The binder covers a largely helical patch on a 3'-5' exonuclease from a Thermoplasmatota archaeon, where nonpolar side chains lie among charged ones and exposed stretches of backbone. It is a 66-residue minibinder that lays two helices across this surface.

Target sequence: MMYLFVDTETTGLPPSHPSHLAQWPRLVQLGWILSEETGEVIMQDTAIVRPEGYYIPDRVTRIHGISTQQAYQQGISLNDALQRLTQALRFSHYLIGHNIDYDYHVLLAEFHRKHIDTLFSNYPRFCTMKSPQVMEFVRIMRGTNHRQYPKLSDLYRLLFDERVQQAHDALADAKTCADCFFQLKKIGVI

Starting binder: MRDRRFERDRRVFRALFALFEALKERLRENNGDGDSEDFRAVLRLLQLVFKRVYRRFIRRRKEERR

The two are predicted to dock like this:
């Protein structure tokens, strides 16, 4: 069993109508980690993605630290980023992320824009944010019955009693998600 | 030997988590009667026990990494 942990930084918020792929925000940074089910990391990658006919709004740059100018100077082509991801997908059985449906649709829209036929359609997914068992663990540790979804940094703090060192970087966030996932498995929550 | 201690702790977490879920399900079925207050008190106690046991488990795991 192989797991692919994925996180993205993007140009904005999900669309009002999720079925409209062209409305999804654009990929700015991709991070992923391919792991065995034991937690052993087989492969990982991170890439800033060069914009293609769009810009990165200042408000999202303030969140993830990546400006349009930086993405042009340091980014790889979208096609190259998607090809690297595709190779990792061939070895994986589950896509895992914190609110993974968001990242899934951002990436699916990019595959569609590039007319790349992909294994990504209907790919099995696990969400560390929306899982009922994860939510129950969070409610227990918070001492509340609120149904509010945890931020990834909050989940990490509840699981490890430590603060995350780095946030809003795609590979760092994928690593944080992987750490949470394997800890939840280790203690029998999932 | 350390693996055996970990497996015992894991069994405790699974049991506490399963008991918590079972009691919550029972409360949903019996909502609004006087026995519901006793079940809610037990759930609050279970939350405290789970939290305390888990934090001690994490402290031990941190010490083992050193």
């Amino acid at each position: 069993m192989m797991y692919l942990f994925v996180d993205t930084e993007t140009t904005g918020l999900p669309p009002s109508h999720p079925s409209h792929l062209a409305q999804w925000p654009r990929l700015v940074q991709l991070g992923w980690i391919l792991s065995e089910e034991t937690g052993e990391v087989i492969m990982q990658d991170t890439a800033i993605v060069r914009p293609e006919g769009y810009y990165i709004p200042d408000r999202v740059t303030r969140i993830h630290g990546i400006s349009t100018q930086q993405a042009y100077q340091q980014g790889i082509s979208l096609n190259d980023a998607l090809q690297r991801l595709t190779q990792a997908l061939r070895f994986s059985h589950y896509l895992i992320g914190h609110n993974i449906d968001y990242d899934y649709h951002v990436l699916l829209a990019e595959f569609h824009r590039k007319h790349i036929d992909t294994l990504f359609s209907n790919y099995p997914r696990f969400c560390t944010m929306k899982s009922p068992q994860v939510m129950e663990f969070v409610r227990i540790m918070r001492g509340t019955n609120h149904r509010q979804y945890p931020k990834l940094s909050d989940l990490y703090r509840l699981l490890f009693d430590e603060r995350v060192q780095q946030a809003h970087d795609a590979l760092a966030d994928a690593k944080t998600c992987a750490d949470c996932f394997f800890q939840l498995k280790k203690i029998g929550v999932i | 030997m350390r693996d055996r201690r970990f497996e015992r702790d894991r069994r405790v977490f699974r049991a506490l988590f399963a008991l918590f879920e079972a009691l919550k399900e029972r409360l949903r079925e019996n909502n609004g009667d006087g026995d519901s207050e006793d079940f809610r008190a037990v759930l609050r106690l279970l939350q405290l026990v789970f939290k305390r046991v888990y934090r001690r488990f994490i402290r031990r795991r941190k010490e083992e990494r050193r």

The binder's first helix runs past target Glu136, Phe137 and Ile140 and the stretch from Lys186 to Val189. Its second crosses target Ile140, Met141 and Leu159 to Glu162. Every residue numbered above 66 belongs to the target, and every substitution is in the binder.

All structures and binding changes here come from computer prediction, not from the lab. Each candidate is built on, and compared with, the best design so far, called the current lead.

## Candidate 1: position 58

Ile58, on the second helix, only grazes target Leu159, Phe160 and Gln183. Is this binder improved by changing Ile58 to Leu?

Result: It appears not; predicted binding is about the same, and the starting design remains the current lead. Leucine settles against Leu159 and Phe160, but the two similarly sized, nonpolar side chains seem to serve equally well.

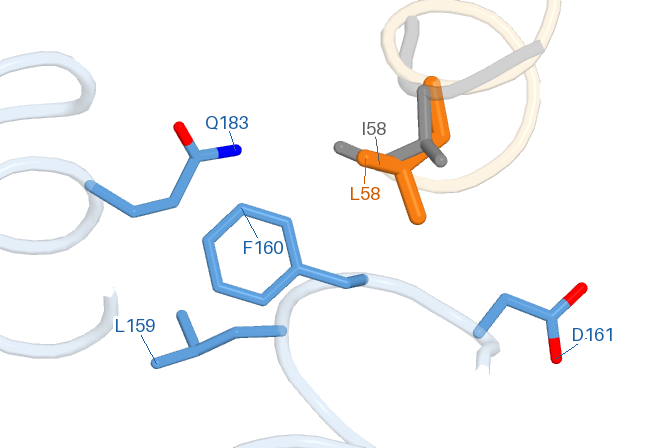
Ile58 to Leu near target Leu159, Phe160, Asp161 and Gln183, with the old side chain gray, the new one orange and target residues blue. Here and below, any dashes link polar atoms that lie close in one sampled model; the discussion ignores those that don't recur across predictions.

## Candidate 2: position 35

Asp35, also on the second helix, makes no lasting contact with the target. Does changing Asp35 to Ile leave binding unchanged?

Result: No, predicted binding goes up, and this becomes the current lead. Isoleucine makes no lasting contact either, while Phe57 leaves target Ile187 and Lys62 loses its hydrogen bond to the Phe160 backbone. The contacts do not explain the gain.

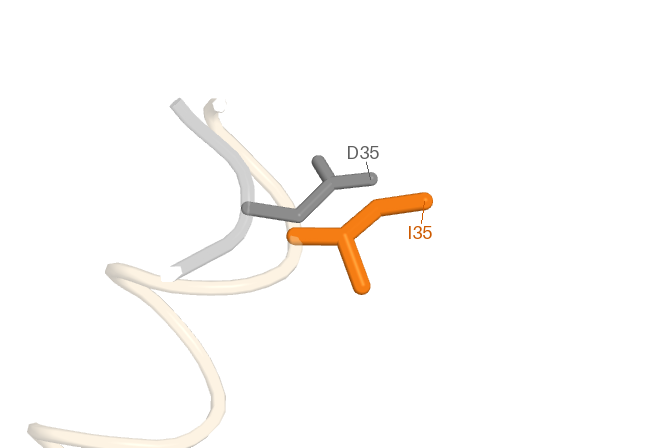
Asp35 to Ile, with no target residue close enough to be drawn.

## Candidate 3: positions 50 and 62

Phe50 rests on target Phe137, Ile140 and Met141. Lys62 forms a salt bridge with Asp161, hydrogen bonds to its backbone and touches Glu162. Assume we change Phe50 to Leu and Lys62 to Thr. Is binding predicted to drop?

Result: Yes, it is predicted to drop, so neither is kept. Leu50 reaches only Ile140, and Thr62 trades the acidic loop for contact with Phe160 and a hydrogen bond to Gln183. Reduced nonpolar coverage, the lost charge pair, or both could be responsible.

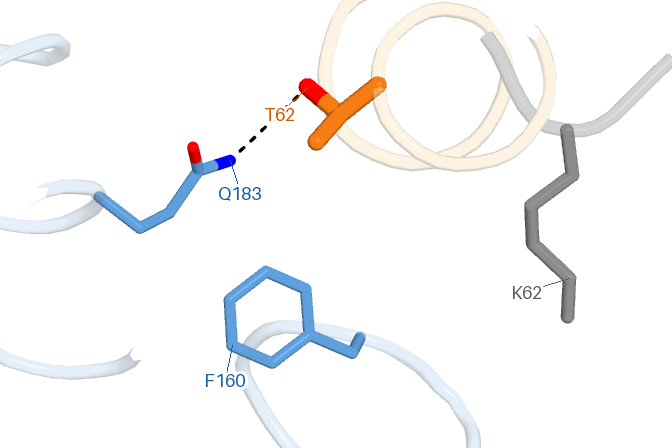
Lys62 to Thr beside target Phe160 and Gln183.

## Candidate 4: positions 20, 47 and 62

Phe20 lies against target Glu136 and Ile140. Gln47 touches Ile140 and hydrogen bonds to the Arg139 backbone, and Lys62 pairs with Asp161. Does changing Phe20 to Tyr, Gln47 to Leu and Lys62 to Leu damage the interface?

Result: Yes, predicted binding suffers badly, and the current lead stands. No reliable bound arrangement emerges. Neither leucine can make the polar bonds of the side chain it replaces, but no single substitution can be blamed.

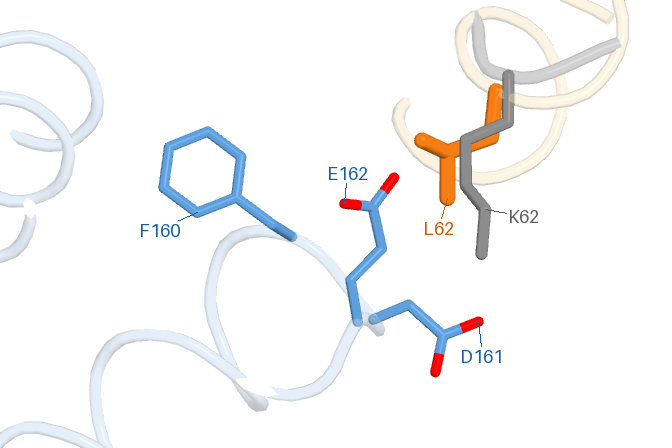
Lys62 to Leu near target Phe160, Asp161 and Glu162.

## Candidate 5: position 24

Lys24, on the first helix, forms a salt bridge with target Glu136 but also sits near the like-charged Arg139. What happens to binding if we change Lys24 to Leu?

Result: Predicted binding decreases, and Lys24 stays. Leucine still touches Glu136 but cannot pair with its charge. Phe20 also loses contact with Glu136, and Gln47 its bond to Arg139. The salt bridge seems worth more than relief from the nearby positive charge.

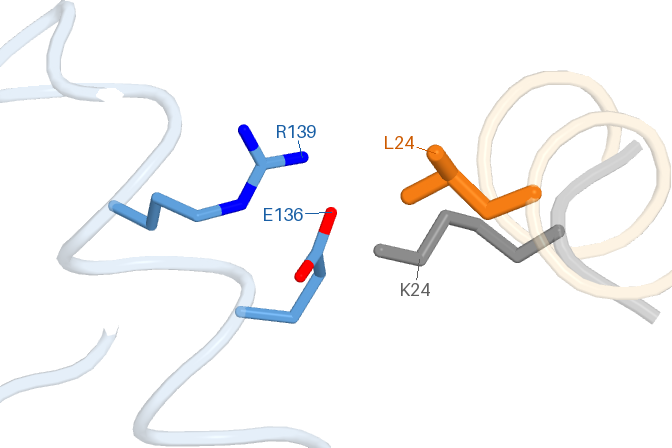
Lys24 to Leu beside target Glu136 and Arg139.

## Candidate 6: positions 58 and 62

Ile58 now rests on target Phe160, and Lys62 holds Asp161 and touches Glu162. Would changing Ile58 to Phe and Lys62 to Leu help or hurt?

Result: They hurt predicted binding severely and are set aside. The binder cannot be placed with confidence. Leu62 appears in a second collapse, which casts suspicion on a nonpolar group facing the acidic loop, though the larger ring at 58 may also crowd the site.

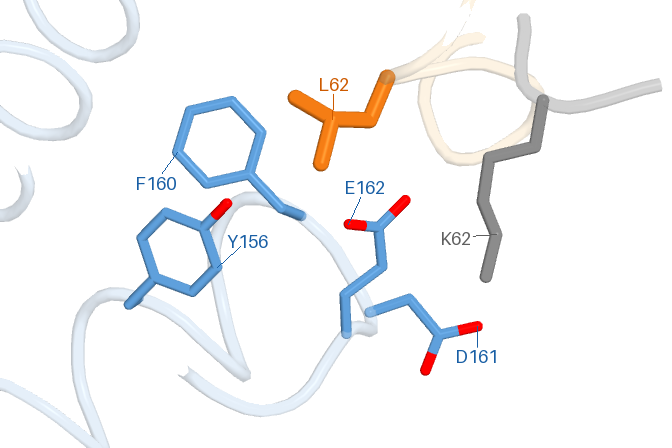
Lys62 to Leu near target Tyr156, Phe160, Asp161 and Glu162.

## Candidate 7: position 57

In the current lead, Phe57 has no persistent contact with the target. Is the binder improved by changing Phe57 to Tyr?

Result: It appears so; predicted binding improves, and Tyr57 is carried forward. The tyrosine just brushes target Gln183, while Gln47 loses its bond to the Arg139 backbone. A hydroxyl may suit this polar edge, but so faint a contact explains little.

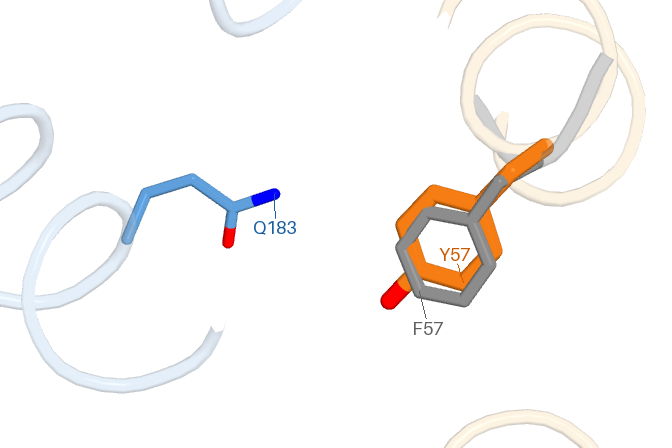
Phe57 to Tyr beside target Gln183.

## Candidate 8: positions 10, 50 and 54

Arg10 leans on target Lys186, and Phe50 on Phe137 and Met141. Tyr54 nestles among Phe137, Met141, Leu159 and Ile187, hydrogen bonding to Gln183 and the Leu159 backbone. Does changing Arg10 to His, Phe50 to Lys and Tyr54 to Phe leave binding unchanged?

Result: No, predicted binding falls sharply, and all three are dropped. No dependable complex is modelled. Lys50 would bring charge to a nonpolar patch, and Phe54 lacks the bonding hydroxyl. Either could be costly, and the part played by His10 is unknown.

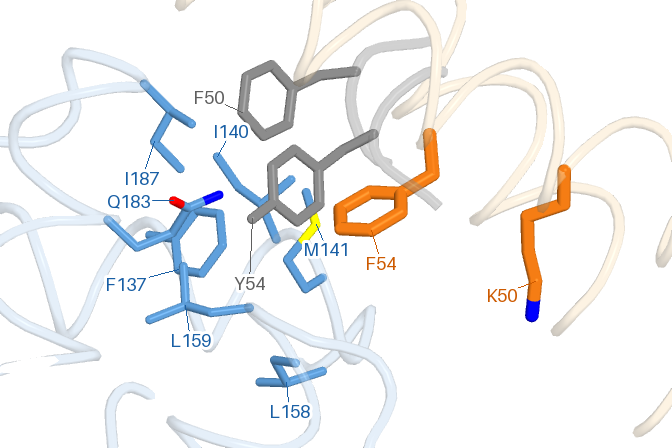
Tyr54 to Phe and Phe50 to Lys among target Phe137, Ile140, Met141, Leu159, Gln183 and Ile187.

## Candidate 9: positions 50 and 58

Phe50 covers target Phe137 and Met141, and Ile58 covers Phe160. Suppose we change Phe50 to His and Ile58 to Gln. Is binding predicted to drop?

Result: Yes, steeply, so the current lead is kept. The binder's placement becomes uncertain. Both substitutions set polar groups against nonpolar surface, where they would probably give up water without finding new partners.

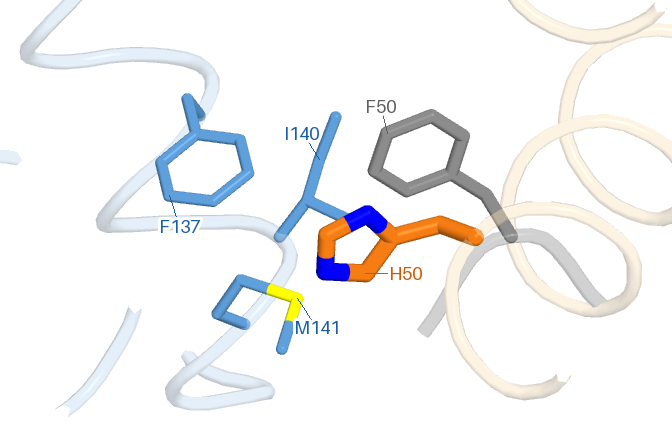
Phe50 to His near target Phe137, Ile140 and Met141.

## Candidate 10: position 51

Lys51 lies along target Met141 and hydrogen bonds to its backbone. Does changing Lys51 to Leu damage the interface?

Result: Yes, predicted binding suffers greatly, with no credible docked structure, and leucine is rejected. Exposed backbone carbonyls near the end of a helix tend to welcome positive groups. A long, basic side chain probably suits this spot in a way that short, branched leucine cannot.

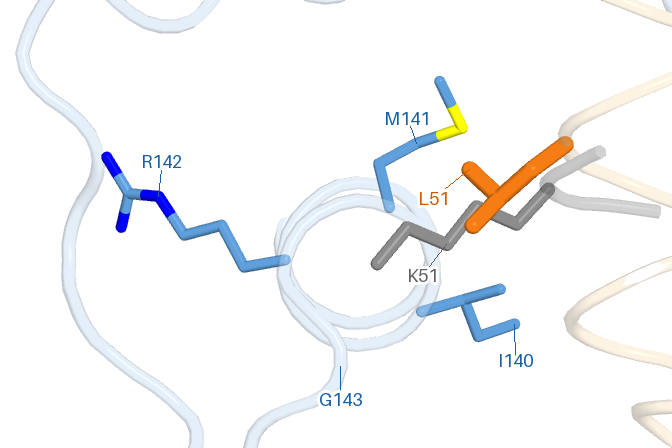
Lys51 to Leu beside target Ile140, Met141, Arg142 and Gly143.

## Candidate 11: position 17

Phe17, on the first helix, touches target Glu136 and Val189. What happens to binding if we change Phe17 to Glu?

Result: Predicted binding decreases drastically, and Phe17 stays. The prediction settles on no trustworthy arrangement. Glutamate removes a broad nonpolar ring and would bring negative charge close to Glu136, and both effects plausibly count against it.

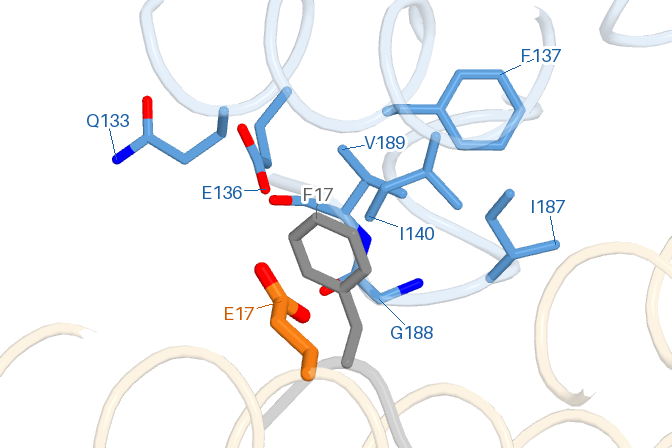
Phe17 to Glu among target Gln133, Glu136, Phe137, Ile140, Ile187 and Val189.

## Candidate 12: position 59

Arg59 forms a salt bridge with target Asp161. Would changing Arg59 to Lys help or hurt?

Result: Neither, really; predicted binding stays level and the current lead is unchanged. Lysine keeps the charge but makes no regular contact. This bridge looks dispensable, perhaps because Lys62 also pairs with Asp161.

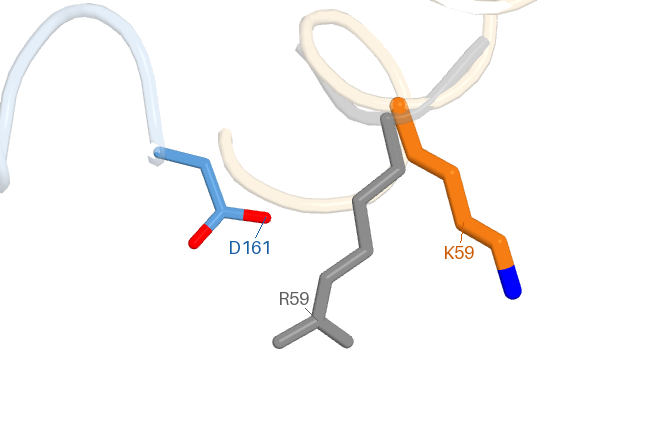
Arg59 to Lys near target Asp161.

## Candidate 13: positions 24 and 59

Lys24 pairs with target Glu136, and Arg59 with Asp161. Is the binder improved by changing Lys24 to Leu and Arg59 to Asp?

Result: It appears not; predicted binding worsens, and neither is kept. Leu24 merely touches Glu136, Asp59 puts like charge near Asp161, and Lys51 and Arg55 lose interactions with Met141. Since Leu24 was unfavorable alone, the cost of the charge reversal is unclear.

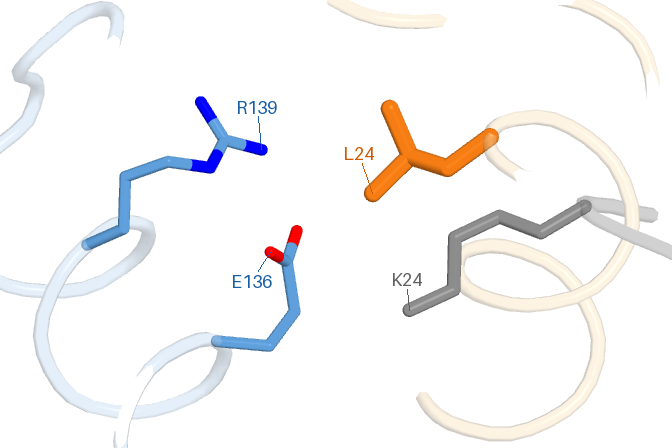
Lys24 to Leu near target Glu136 and Arg139.

## Candidate 14: positions 24 and 58

Again Lys24 bridges to target Glu136, while Ile58 sits on Phe160. Does changing Lys24 to Tyr and Ile58 to Leu leave binding unchanged?

Result: No, predicted binding goes down, and the current lead holds. Tyr24 lies against Glu136 and Arg139 without a salt bridge, Leu58 keeps the Phe160 contact, and bonds to the acidic loop reshuffle. Leu58 was neutral earlier, so the loss of Lys24 is the likelier cause.

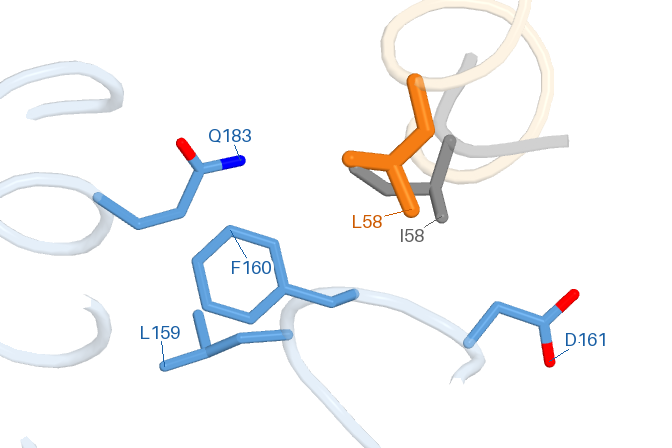
Ile58 to Leu beside target Leu159, Phe160, Asp161 and Gln183.

## Candidate 15: positions 47, 58 and 65

Gln47 touches target Ile140, Ile58 touches Phe160, and Arg65 forms a salt bridge with Glu162. Assume we change Gln47 to Ile, Ile58 to Tyr and Arg65 to Tyr. Is binding predicted to drop?

Result: Yes, heavily, and none is carried forward. No convincing complex forms in the prediction. An aromatic ring at 58 again accompanies a collapse, suggesting limited room, but the lost charge at 65 or the branching at 47 could also matter.

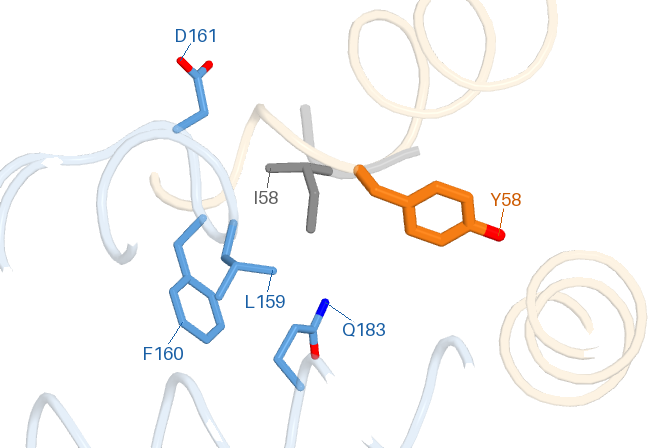
Ile58 to Tyr near target Leu159, Phe160, Asp161 and Gln183.

## Candidate 16: positions 47, 54 and 62

Gln47 meets target Ile140, Tyr54 fills the nonpolar hollow while bonding to Leu159 and Gln183, and Lys62 holds Asp161. Does changing Gln47 to Met, Tyr54 to Val and Lys62 to Asn damage the interface?

Result: Yes, predicted binding suffers severely, and the current lead remains. The binder's position is left unresolved. Valine is probably too small to replace Tyr54, and asparagine cannot form a salt bridge, though the three effects cannot be separated.

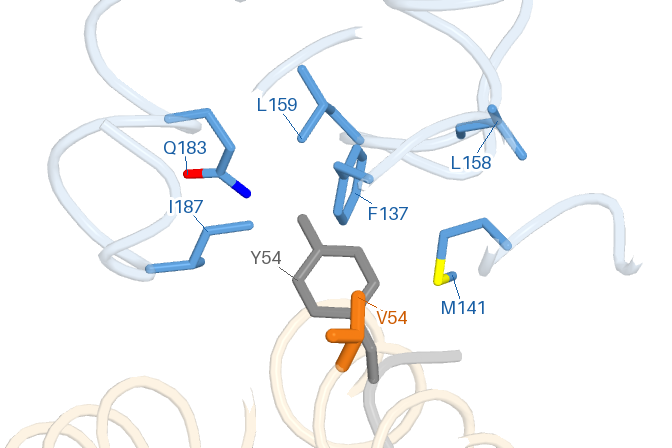
Tyr54 to Val among target Phe137, Met141, Leu158, Leu159, Gln183 and Ile187.

## Candidate 17: positions 25 and 51

Glu25 has no regular target contact, while Lys51 touches Met141 and bonds to its backbone. What happens to binding if we change Glu25 to Ala and Lys51 to Arg?

Result: Predicted binding increases, and both enter the current lead. Ala25 stays clear of the target. Arg51 lies on Met141 without the backbone bond, and Gln47 gains hydrogen bonds to Glu136 and Arg139. Arginine keeps the length and charge that leucine lacked, and alanine favors helices, so either may contribute.

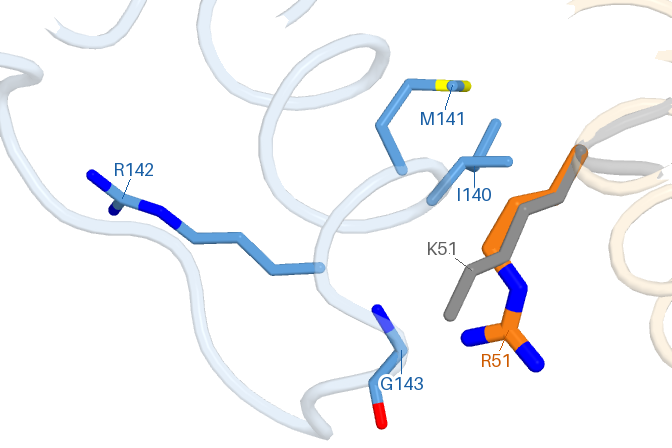
Lys51 to Arg beside target Ile140, Met141, Arg142 and Gly143.

## Candidate 18: positions 20, 21 and 47

Phe20 touches target Ile140, and Glu21 makes no lasting contact. Gln47 touches Ile140 and bonds to Glu136 and Arg139. Would changing Phe20 to Tyr, Glu21 to Met and Gln47 to Ala help or hurt?

Result: They help predicted binding, and all three are kept. Tyr20 covers Ile140 and Glu136 and hydrogen bonds to the latter. Met21 also touches Glu136, replacing a like charge, and Ala47 still meets Ile140. Credit cannot be divided, but Tyr20 also appeared in the collapse of candidate 4, so its companions seem to matter.

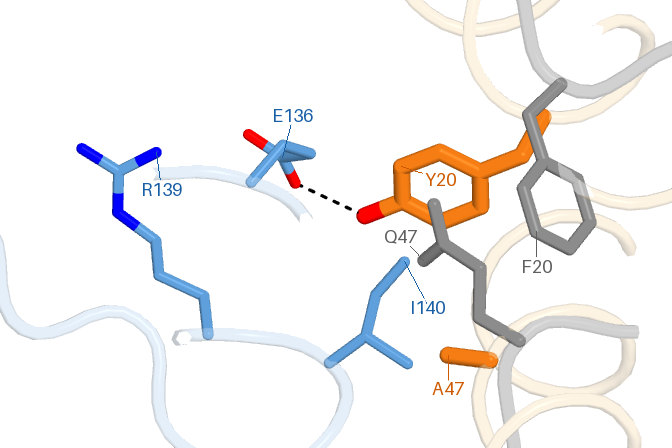
Gln47 to Ala and Phe20 to Tyr near target Glu136, Arg139 and Ile140.

## The best design

Candidate 18 is the best overall, with a confidently modelled interface and predicted binding far better than the start. It carries Phe20 to Tyr, Glu21 to Met, Glu25 to Ala, Asp35 to Ile, Gln47 to Ala, Lys51 to Arg and Phe57 to Tyr.

Final binder: MRDRRFERDRRVFRALFALYMALKARLRENNGDGISEDFRAVLRLLALVFRRVYRRYIRRRKEERR

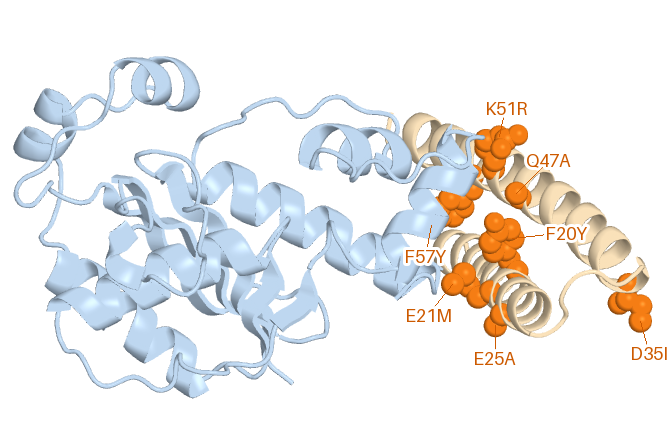
The whole final complex, with the target pale blue, the binder pale orange and side chains that differ from the start as orange spheres.

## What this target wants

The predictions favor an aromatic core: binder Phe17 and Phe50 over target Phe137 and Ile140, and Tyr54 against Met141, Leu159 and Ile187, with its hydroxyl available for bonding. Beside them, a medium-sized aliphatic residue at 58, isoleucine or leucine, suits target Phe160.

Around that core, they favor positive side chains: Lys24 for target Glu136, lysine or arginine at 51 by Met141, and Lys62 for Asp161. Tyr20, Met21 and Ala47 work as a set around Glu136 and Ile140. Tyr57 and Ile35 are favored too, for reasons the contacts leave unclear.

The predictions argue against acid at 17 and against removing the charge at 24 or 51, each seen in a single substitution. They also disfavor replacing Phe50, Tyr54 or Lys62, or putting aromatic or polar residues at 58, though that evidence comes only from combined changes.